The target is ribonuclease VapC from Actinomycetes: MSPATCDTSVLVPALLSWHQHHAAARAALAGGLTVLPGHVLLETYSVLTRLPAPHRISPSDARTALASLEARPLLLPPERHVHLIGQLARVGLGGGAVYDALVAATALEHEVELLTLDRRAVRAYEVVGAAFRVVQA

The starting binder is a nanobody (VHH): EVQLVESGGGLVQPGGSLRLSCAASGFTISKAIMSWVRQAPGKGLEWIGRILPSGYTTYNPSLQSLVTISRDNSKNTLYLQMNSLRAEDTATYYCARTYFENGKRYVYWGQGTTVTVSS

Folding the sequences together gives this model.
């Protein structure tokens, strides 16, 4: 019933027509994008507003681009955060990978498949047990 | 071939307890999203709860004090423990597996096991 969701590695290229992976990201989202993890919304805003000077997107334009998606933000319930930390500690996963794990746990909580272009995130997704698919670029 | 076979239903007195089993084959239960759902006679489906691959459980708030979902990964079996049973808990109980194929979400249902709560 619900279409898949995605991480930032798919969403950023999908929003940038000049991006090397734009076509692959757009094709991956052709089934619709009605939900996004809240972290992915914030991370995409951060990436867009920090692009190098000729490509940098103003805060106002980044907000507009994200609002135009009309995607409902998905949140990880408060009690799941503590559970997630426990899960990560048991396998020794830490540092920046925690945010990949948050994205995966959010998708899993809401029972949606997670699309990614970033093979480096796959270990975190597997540890969390999310259903995910690596988009071919 | 994927199969889900529920068992453990039957007649139980009000106030009693019952544990239902769901034996899974054709996939690894510890890597799946597994759920329990029930349907009382003449009623619609009522979601009971689920267990995530991580082992985390979520319940229907109206049932959470009466039910517990667990699994035994070595037996590839899902369980539903029900306590303080009442006549309105009379239903067919199903286990279900959620999986994804080509970006779409699917649910595979077992055949169900019937629980009757009666004096």
């Amino acid at each position: 019933m619900s279409p898949a969701t995605c991480d930032t590695s798919v969403l950023v290229p999908a929003l940038l027509s000049w991006h090397q992976h734009h076509a692959a990201a757009r094709a991956a989202l052709a089934g619709g994008l009605t939900v996004l993890p809240g972290h992915v919304l914030l991370e995409t805003y951060s990436v867009l507003t920090r692009l190098p000077a000729p490509h940098r997107i103003s805060p106002s334009d980044a907000r507009t681009a994200l609002a135009s998606l009309e995607a409902r933000p998905l949140l990880l319930p408060p009690e799941r955060h503590v559970h997630l930390i426990g899960q990560l500690a048991r396998v020794g996963l830490g540092g920046g990978a925690v945010y990949d794990a948050l994205v995966a746990a959010t998708a899993l909580e809401h029972e949606v498949e997670l699309l990614t272009l970033d093979r480096r995130a796959v270990r975190a997704y597997e540890v969390v047990g999310a259903a995910f698919r690596v988009v071919q670029a | 071939e994927v199969q889900l076979v529920e068992s453990g239903g039957g007649l139980v007195q009000p106030g009693g307890s019952l544990r239902l089993s769901c034996a899974a084959s054709g996939f690894t239960i510890s890597k799946a999203i597994m759920s329990w759902v029930r349907q009382a006679p003449g009623k619609g489906l009522e979601w009971i709860g689920r267990i995530l691959p991580s082992g985390y459980t979520t319940y229907n708030p109206s049932l959470q004090s009466l039910v517990t979902i667990s699994r035994d990964n070595s037996k590839n079996t899902l369980y539903l423990q029900m306590n303080s049973l009442r006549a309105e808990d009379t239903a067919t109980y199903y286990c279900a597996r959620t999986y994804f194929e080509n970006g779409k979400r699917y649910v595979y249902w077992g055949q169900g096991t019937t629980v009757t709560v009666s004096s």

The site on VapC combines nonpolar side chains, Leu108, Val112 and Ala131, with an acidic cluster of Glu109, Glu111 and Glu113. A helix carrying Arg80, His83 and Gln87 completes the surface facing the nanobody's binding loops, CDR1 to CDR3. Residues are numbered sequentially along each chain, not by an antibody scheme. All structures and binding outcomes here are computed predictions, and none has been measured in an assay. Each design makes one change to the parent sequence, the best one found up to that point.

## Design 1: Arg105Ser

Compared with the parent sequence, the binder carrying Arg105Ser shows a large loss of predicted affinity. Arg105, in CDR3, forms a salt bridge with target Glu111. Serine is short and neutral, so losing that charge pairing is a likely cause, although the variant cannot be placed reliably on the target.

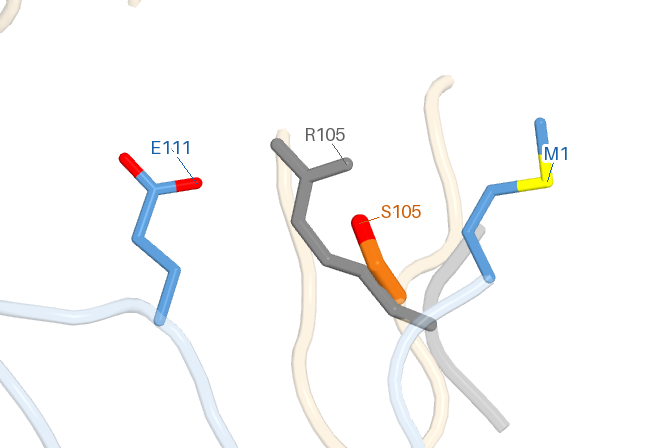
Arg105Ser laid onto the parent's pose, with the old side chain gray, the new one orange, and target Met1 and Glu111 blue. The close-ups each come from a single predicted structure, whose polar contacts are dashed; a bond that most other predictions lack is treated as absent in the text.

## Design 2: Asn102Thr

Under Asn102Thr, predicted binding is far worse. Asn102 in CDR3 only grazes target Arg133, and the variant has no dependable binding geometry, so contacts do not explain the loss. Threonine branches close to the backbone and may disfavor a loop shape that asparagine allows.

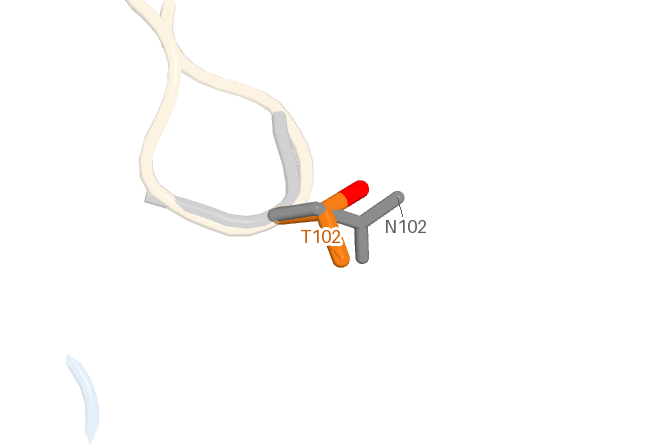
Asn102Thr, with no target residue near enough to be drawn.

## Design 3: Leu52Val

Within the binder, the Leu52Val change sharply decreases modelled affinity. Leu52 in CDR2 rests against target Leu108, a hydrophobic pairing. Valine is also nonpolar but one carbon shorter, and may not reach as well. How this variant would dock is uncertain.

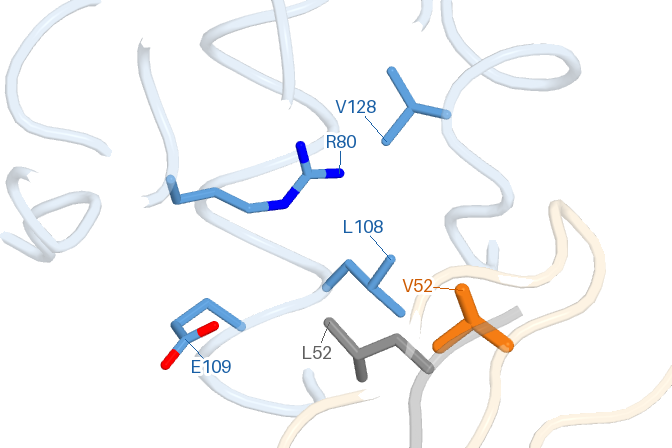
Leu52Val with target Arg80, Leu108, Glu109 and Val128.

## Design 4: Tyr56Asn

The predicted outcome for Tyr56Asn, set against the parent sequence, is a large loss. Tyr56 in CDR2 lies against target Arg80 and His83, whose flat side-chain groups suit an aromatic partner. Asparagine offers much less surface, which may be why no convincing complex emerges.

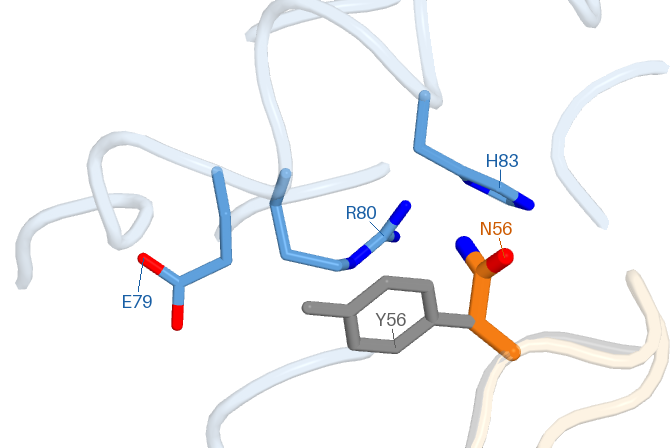
Tyr56Asn laid onto the parent's pose, beside target Glu79, Arg80 and His83.

## Design 5: Gly103Tyr

The model estimates that Gly103Tyr greatly diminishes binding. The backbone of Gly103 in CDR3 hydrogen-bonds to target Glu113. Glycine permits close approach and unusual backbone angles, and a bulky ring could interfere with either. The tyrosine's own contacts remain unresolved.

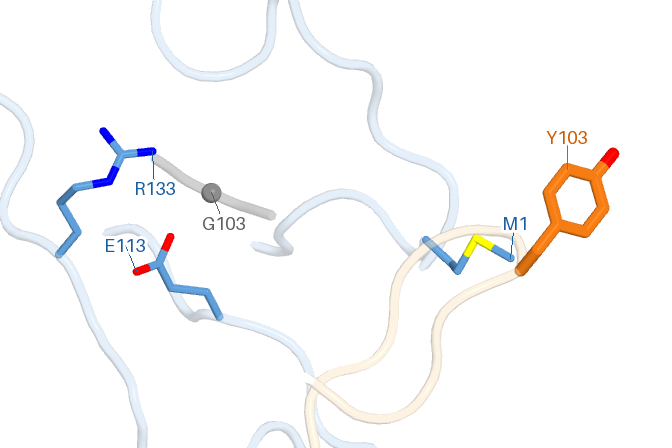
Gly103Tyr laid onto the parent's pose, near target Met1, Glu113 and Arg133.

## Design 6: Arg105Glu

Relative to the parent sequence, the binder carrying Arg105Glu shows a steep fall in computed affinity. The salt-bridge partner of target Glu111 becomes a like charge, and the binder has no clear placement. Repulsion may contribute, but neutral serine also fares badly, so the missing arginine is the simpler explanation.

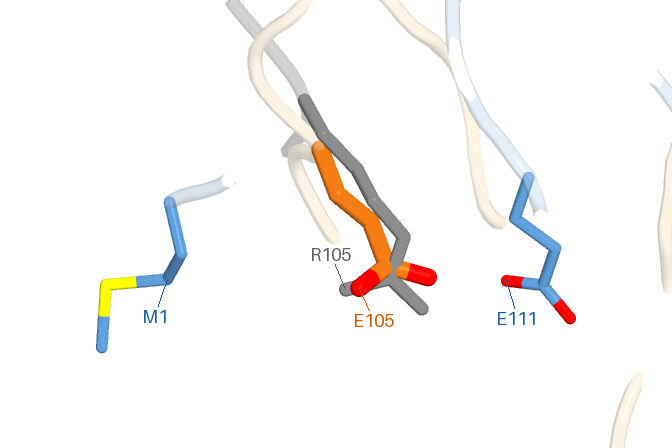
Arg105Glu laid onto the parent's pose, with target Met1 and Glu111.

## Design 7: Phe100Arg

With Phe100Arg, modelled binding is much worse. Phe100 in CDR3 nestles against target Glu111, Val112, Glu113 and Ala131. A positive charge might seem suited to those glutamates, yet the variant yields no reliable complex. The ring probably uses their nonpolar stems, together with the valine and alanine, as a hydrophobic surface.

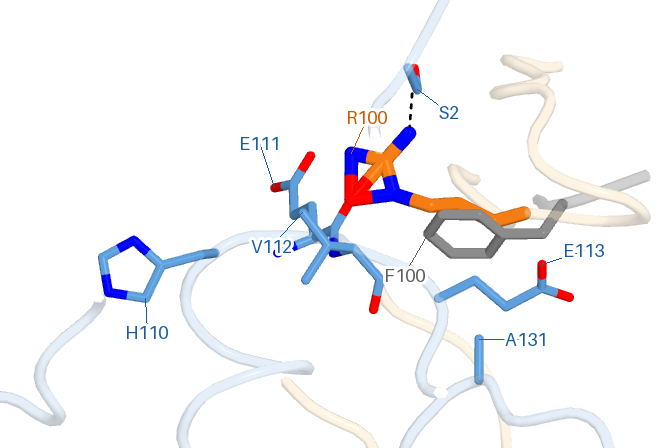
Phe100Arg among target residues including Glu111, Val112, Glu113 and Ala131.

## Design 8: Phe100Tyr

The Phe100Tyr change greatly decreases the binder's expected affinity. Tyrosine keeps the ring that meets target Val112 and its neighbors and adds only a hydroxyl, but the docking becomes uncertain. That hydroxyl may lack room, or may have to shed water without finding a hydrogen-bond partner.

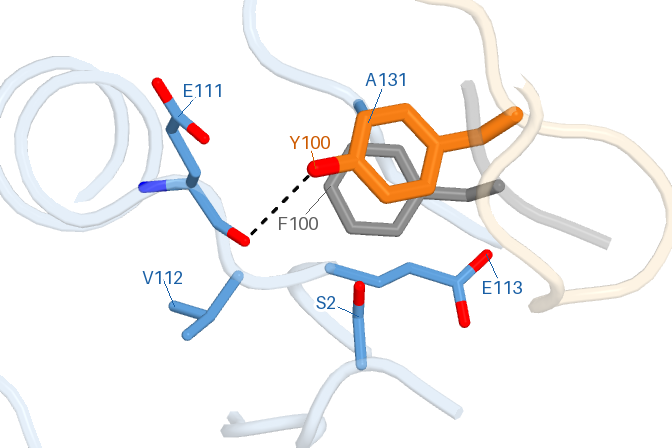
Phe100Tyr with target Ser2, Glu111, Val112, Glu113 and Ala131.

## Design 9: Pro53Leu

For Pro53Leu, the computed result is a large loss against the parent sequence. Pro53 in CDR2 joins binder Leu52 in covering target Leu108, whereas the new leucine has no trustworthy position. Hydrophobicity alone seems insufficient: proline's compact ring also restrains the backbone and may hold the loop in shape.

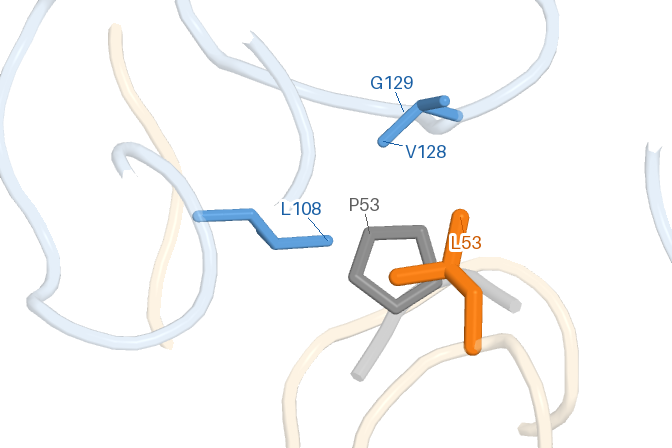
Pro53Leu beside target Leu108, Val128 and Gly129.

## Design 10: Arg50Asn

The model estimates that Arg50Asn severely weakens binding. Arg50 in CDR2 forms salt bridges with target Glu109 and Glu111 and hydrogen-bonds to the Glu109 backbone. Asparagine has neither the charge nor the reach of arginine, so it probably cannot sustain this network. No bound arrangement is predicted with confidence.

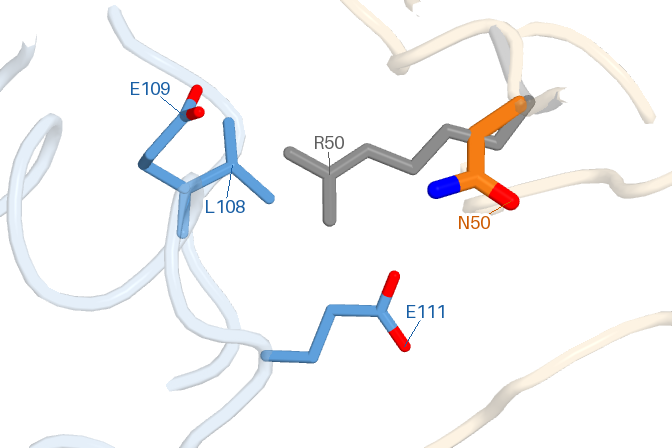
Arg50Asn laid onto the parent's pose, with target Leu108, Glu109 and Glu111.

## Design 11: Thr98Val

Compared with the parent sequence, the binder carrying Thr98Val shows a gain in predicted affinity. This CDR3 position only brushes target Glu111, both before and after the change. The new contact appears farther along the loop, where binder Gly103 gains a backbone-to-backbone hydrogen bond with target Ala4.

Valine has nearly the shape of threonine, with a methyl in place of the hydroxyl. The benefit may therefore be indirect, with altered local packing settling CDR3 against the target. Val98 is carried forward in the parent sequence.

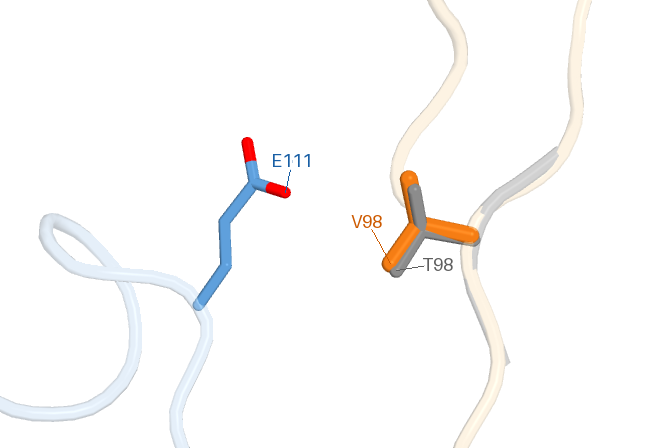
Thr98Val beside target Glu111.

## Design 12: Phe100His

Under Phe100His, predicted binding is far worse than for the new parent sequence. Histidine is aromatic, but smaller and more polar than phenylalanine, and may cover target Val112 and Ala131 poorly. The variant's placement is too doubtful to confirm this.

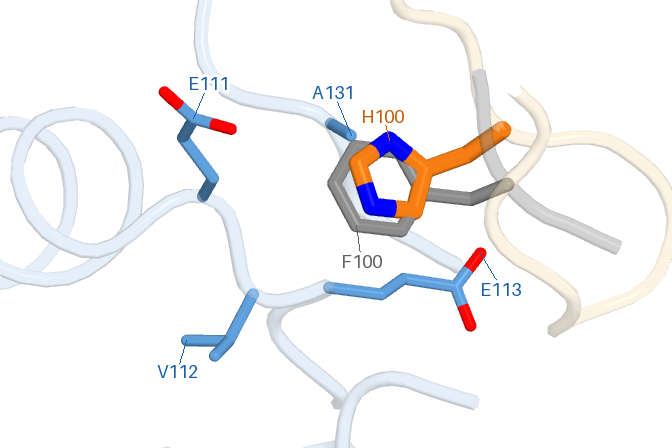
Phe100His with target Glu111, Val112, Glu113 and Ala131.

## Design 13: Ser54Leu

Within the binder, the Ser54Leu change sharply decreases computed affinity. Ser54 in CDR2 makes only glancing contact with target His83 and Gln87, while leucine presses against target Gln87 and Val128. Added contact is thus no guarantee of improvement. Accommodating the side chain may cost the loop more than the packing returns.

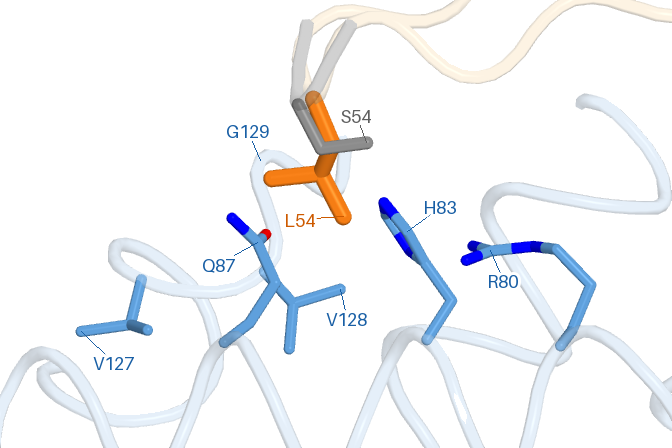
Ser54Leu among target residues including His83, Gln87 and Val128.

## Design 14: Phe100Trp

The modelled outcome for Phe100Trp, judged against the parent sequence, is a large loss. Phenylalanine's fit against target Glu111, Val112, Glu113 and Ala131 gives way to an ill-defined complex. Tryptophan offers ample aromatic surface, so its failure suggests that size and shape matter here as well as polarity.

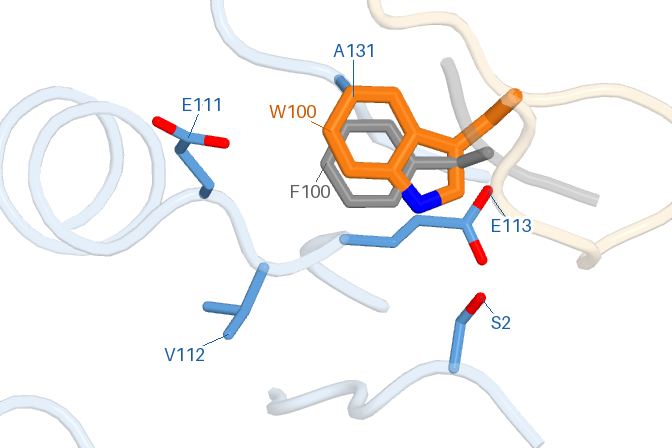
Phe100Trp with target Ser2, Glu111, Val112, Glu113 and Ala131.

## Design 15: Phe100Tyr

The model estimates that Phe100Tyr, now made alongside Val98, again greatly diminishes binding. As before, no dependable contacts replace those of phenylalanine around target Val112. Whatever Val98 does for CDR3, it does not appear to make the extra hydroxyl tolerable.

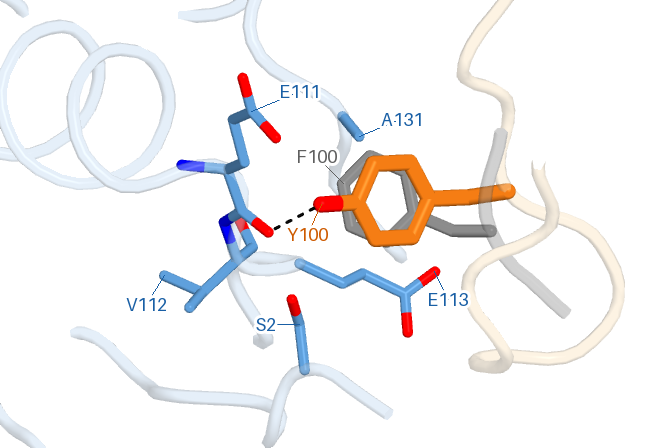
Phe100Tyr near target Ser2, Glu111, Val112, Glu113 and Ala131.

## Design 16: Ser54Phe

Relative to the parent sequence, the binder carrying Ser54Phe shows a loss of expected affinity. Where serine skims target His83 and Gln87, the ring lies against target Val128 and Gly129. Meanwhile, binder Gly103 loses its hydrogen bond with target Ala4, suggesting that bulk in CDR2 can disturb the fit of CDR3. The loss is milder than with the smaller leucine, so size alone does not set the penalty.

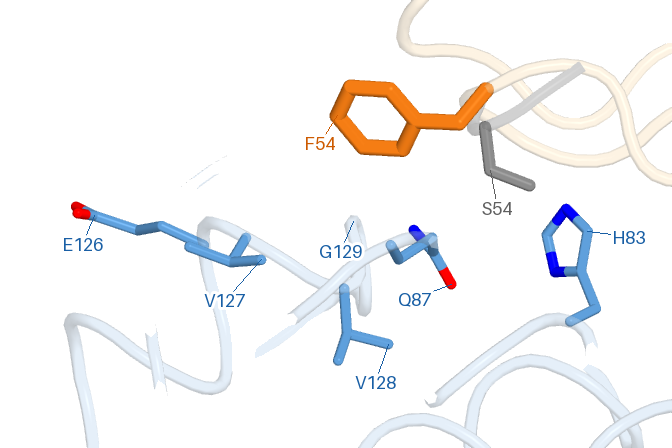
Ser54Phe among target residues including His83, Gln87, Val128 and Gly129.

## Design 17: Gly103Phe

With Gly103Phe, computed binding is much worse. The Gly103 backbone now hydrogen-bonds to both Ala4 and Glu113 of the target, while the variant cannot be docked with any certainty. Since phenylalanine fares as tyrosine does, the likely problem is ring bulk or the loss of glycine's flexibility, rather than a hydroxyl.

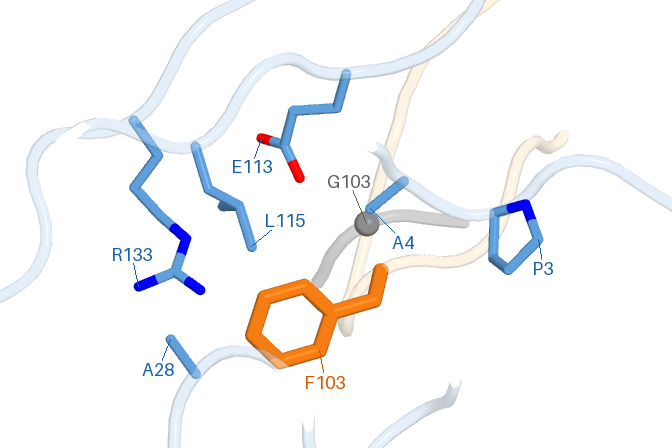
Gly103Phe among target residues including Pro3, Ala4, Glu113 and Arg133.

## Design 18: Ser54Gly

The Ser54Gly change increases the binder's predicted affinity. Glycine, like serine, scarcely meets target His83 and Gln87, so the contacts do not account for the gain. Removing the side chain may let CDR2 turn more easily after Pro53, a reading consistent with the losses for leucine and phenylalanine. Gly54 is kept.

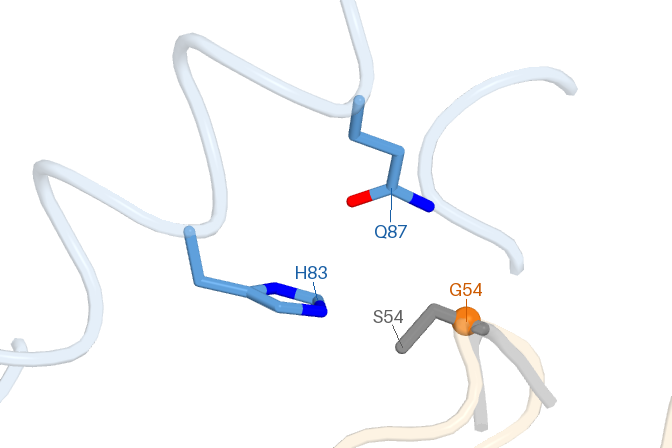
Ser54Gly beside target His83 and Gln87.

## The resulting binder

The best design overall carries Ser54Gly and Thr98Val: EVQLVESGGGLVQPGGSLRLSCAASGFTISKAIMSWVRQAPGKGLEWIGRILPGGYTTYNPSLQSLVTISRDNSKNTLYLQMNSLRAEDTATYYCARVYFENGKRYVYWGQGTTVTVSS

Its predicted binding is far better than that of the starting nanobody, although the modelled interface is only moderately certain.

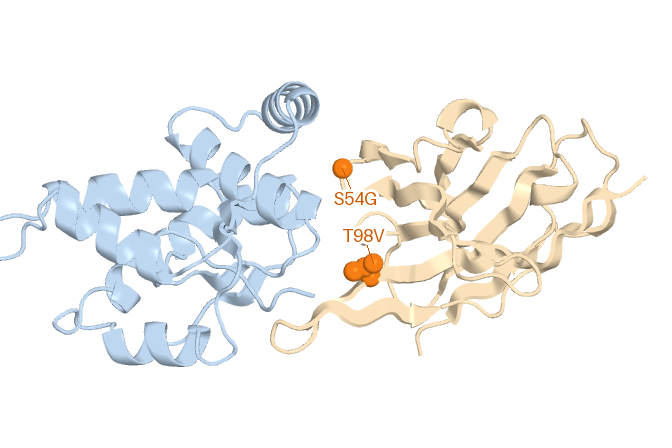
The whole final complex, with the target pale blue, the binder pale orange, and the changes Ser54Gly and Thr98Val as orange spheres.

Against this target, the predictions favor arginines at binder positions 50 and 105, the first pairing with target Glu109 and Glu111 and the second with Glu111. They favor phenylalanine at 100, against target Glu111 to Glu113 and Ala131, and glycine at 103, whose backbone bonds to target Ala4 and Glu113. Target Leu108 is covered by the binder's nonpolar Leu52, Pro53 and Ile33, the last of which was never varied, while binder Tyr56 offers an aromatic face to target Arg80 and His83. At binder positions that hardly touch the target, the preferred residues are Gly54, Val98 and Asn102, perhaps for their effects on loop shape.

The predictions argue against giving up either arginine, shortening Leu52 or Tyr56, exchanging Pro53 for leucine, adding bulk at 54 or 103, and replacing Phe100, even with another aromatic residue. They favor keeping the main contacts intact and making small adjustments beside them.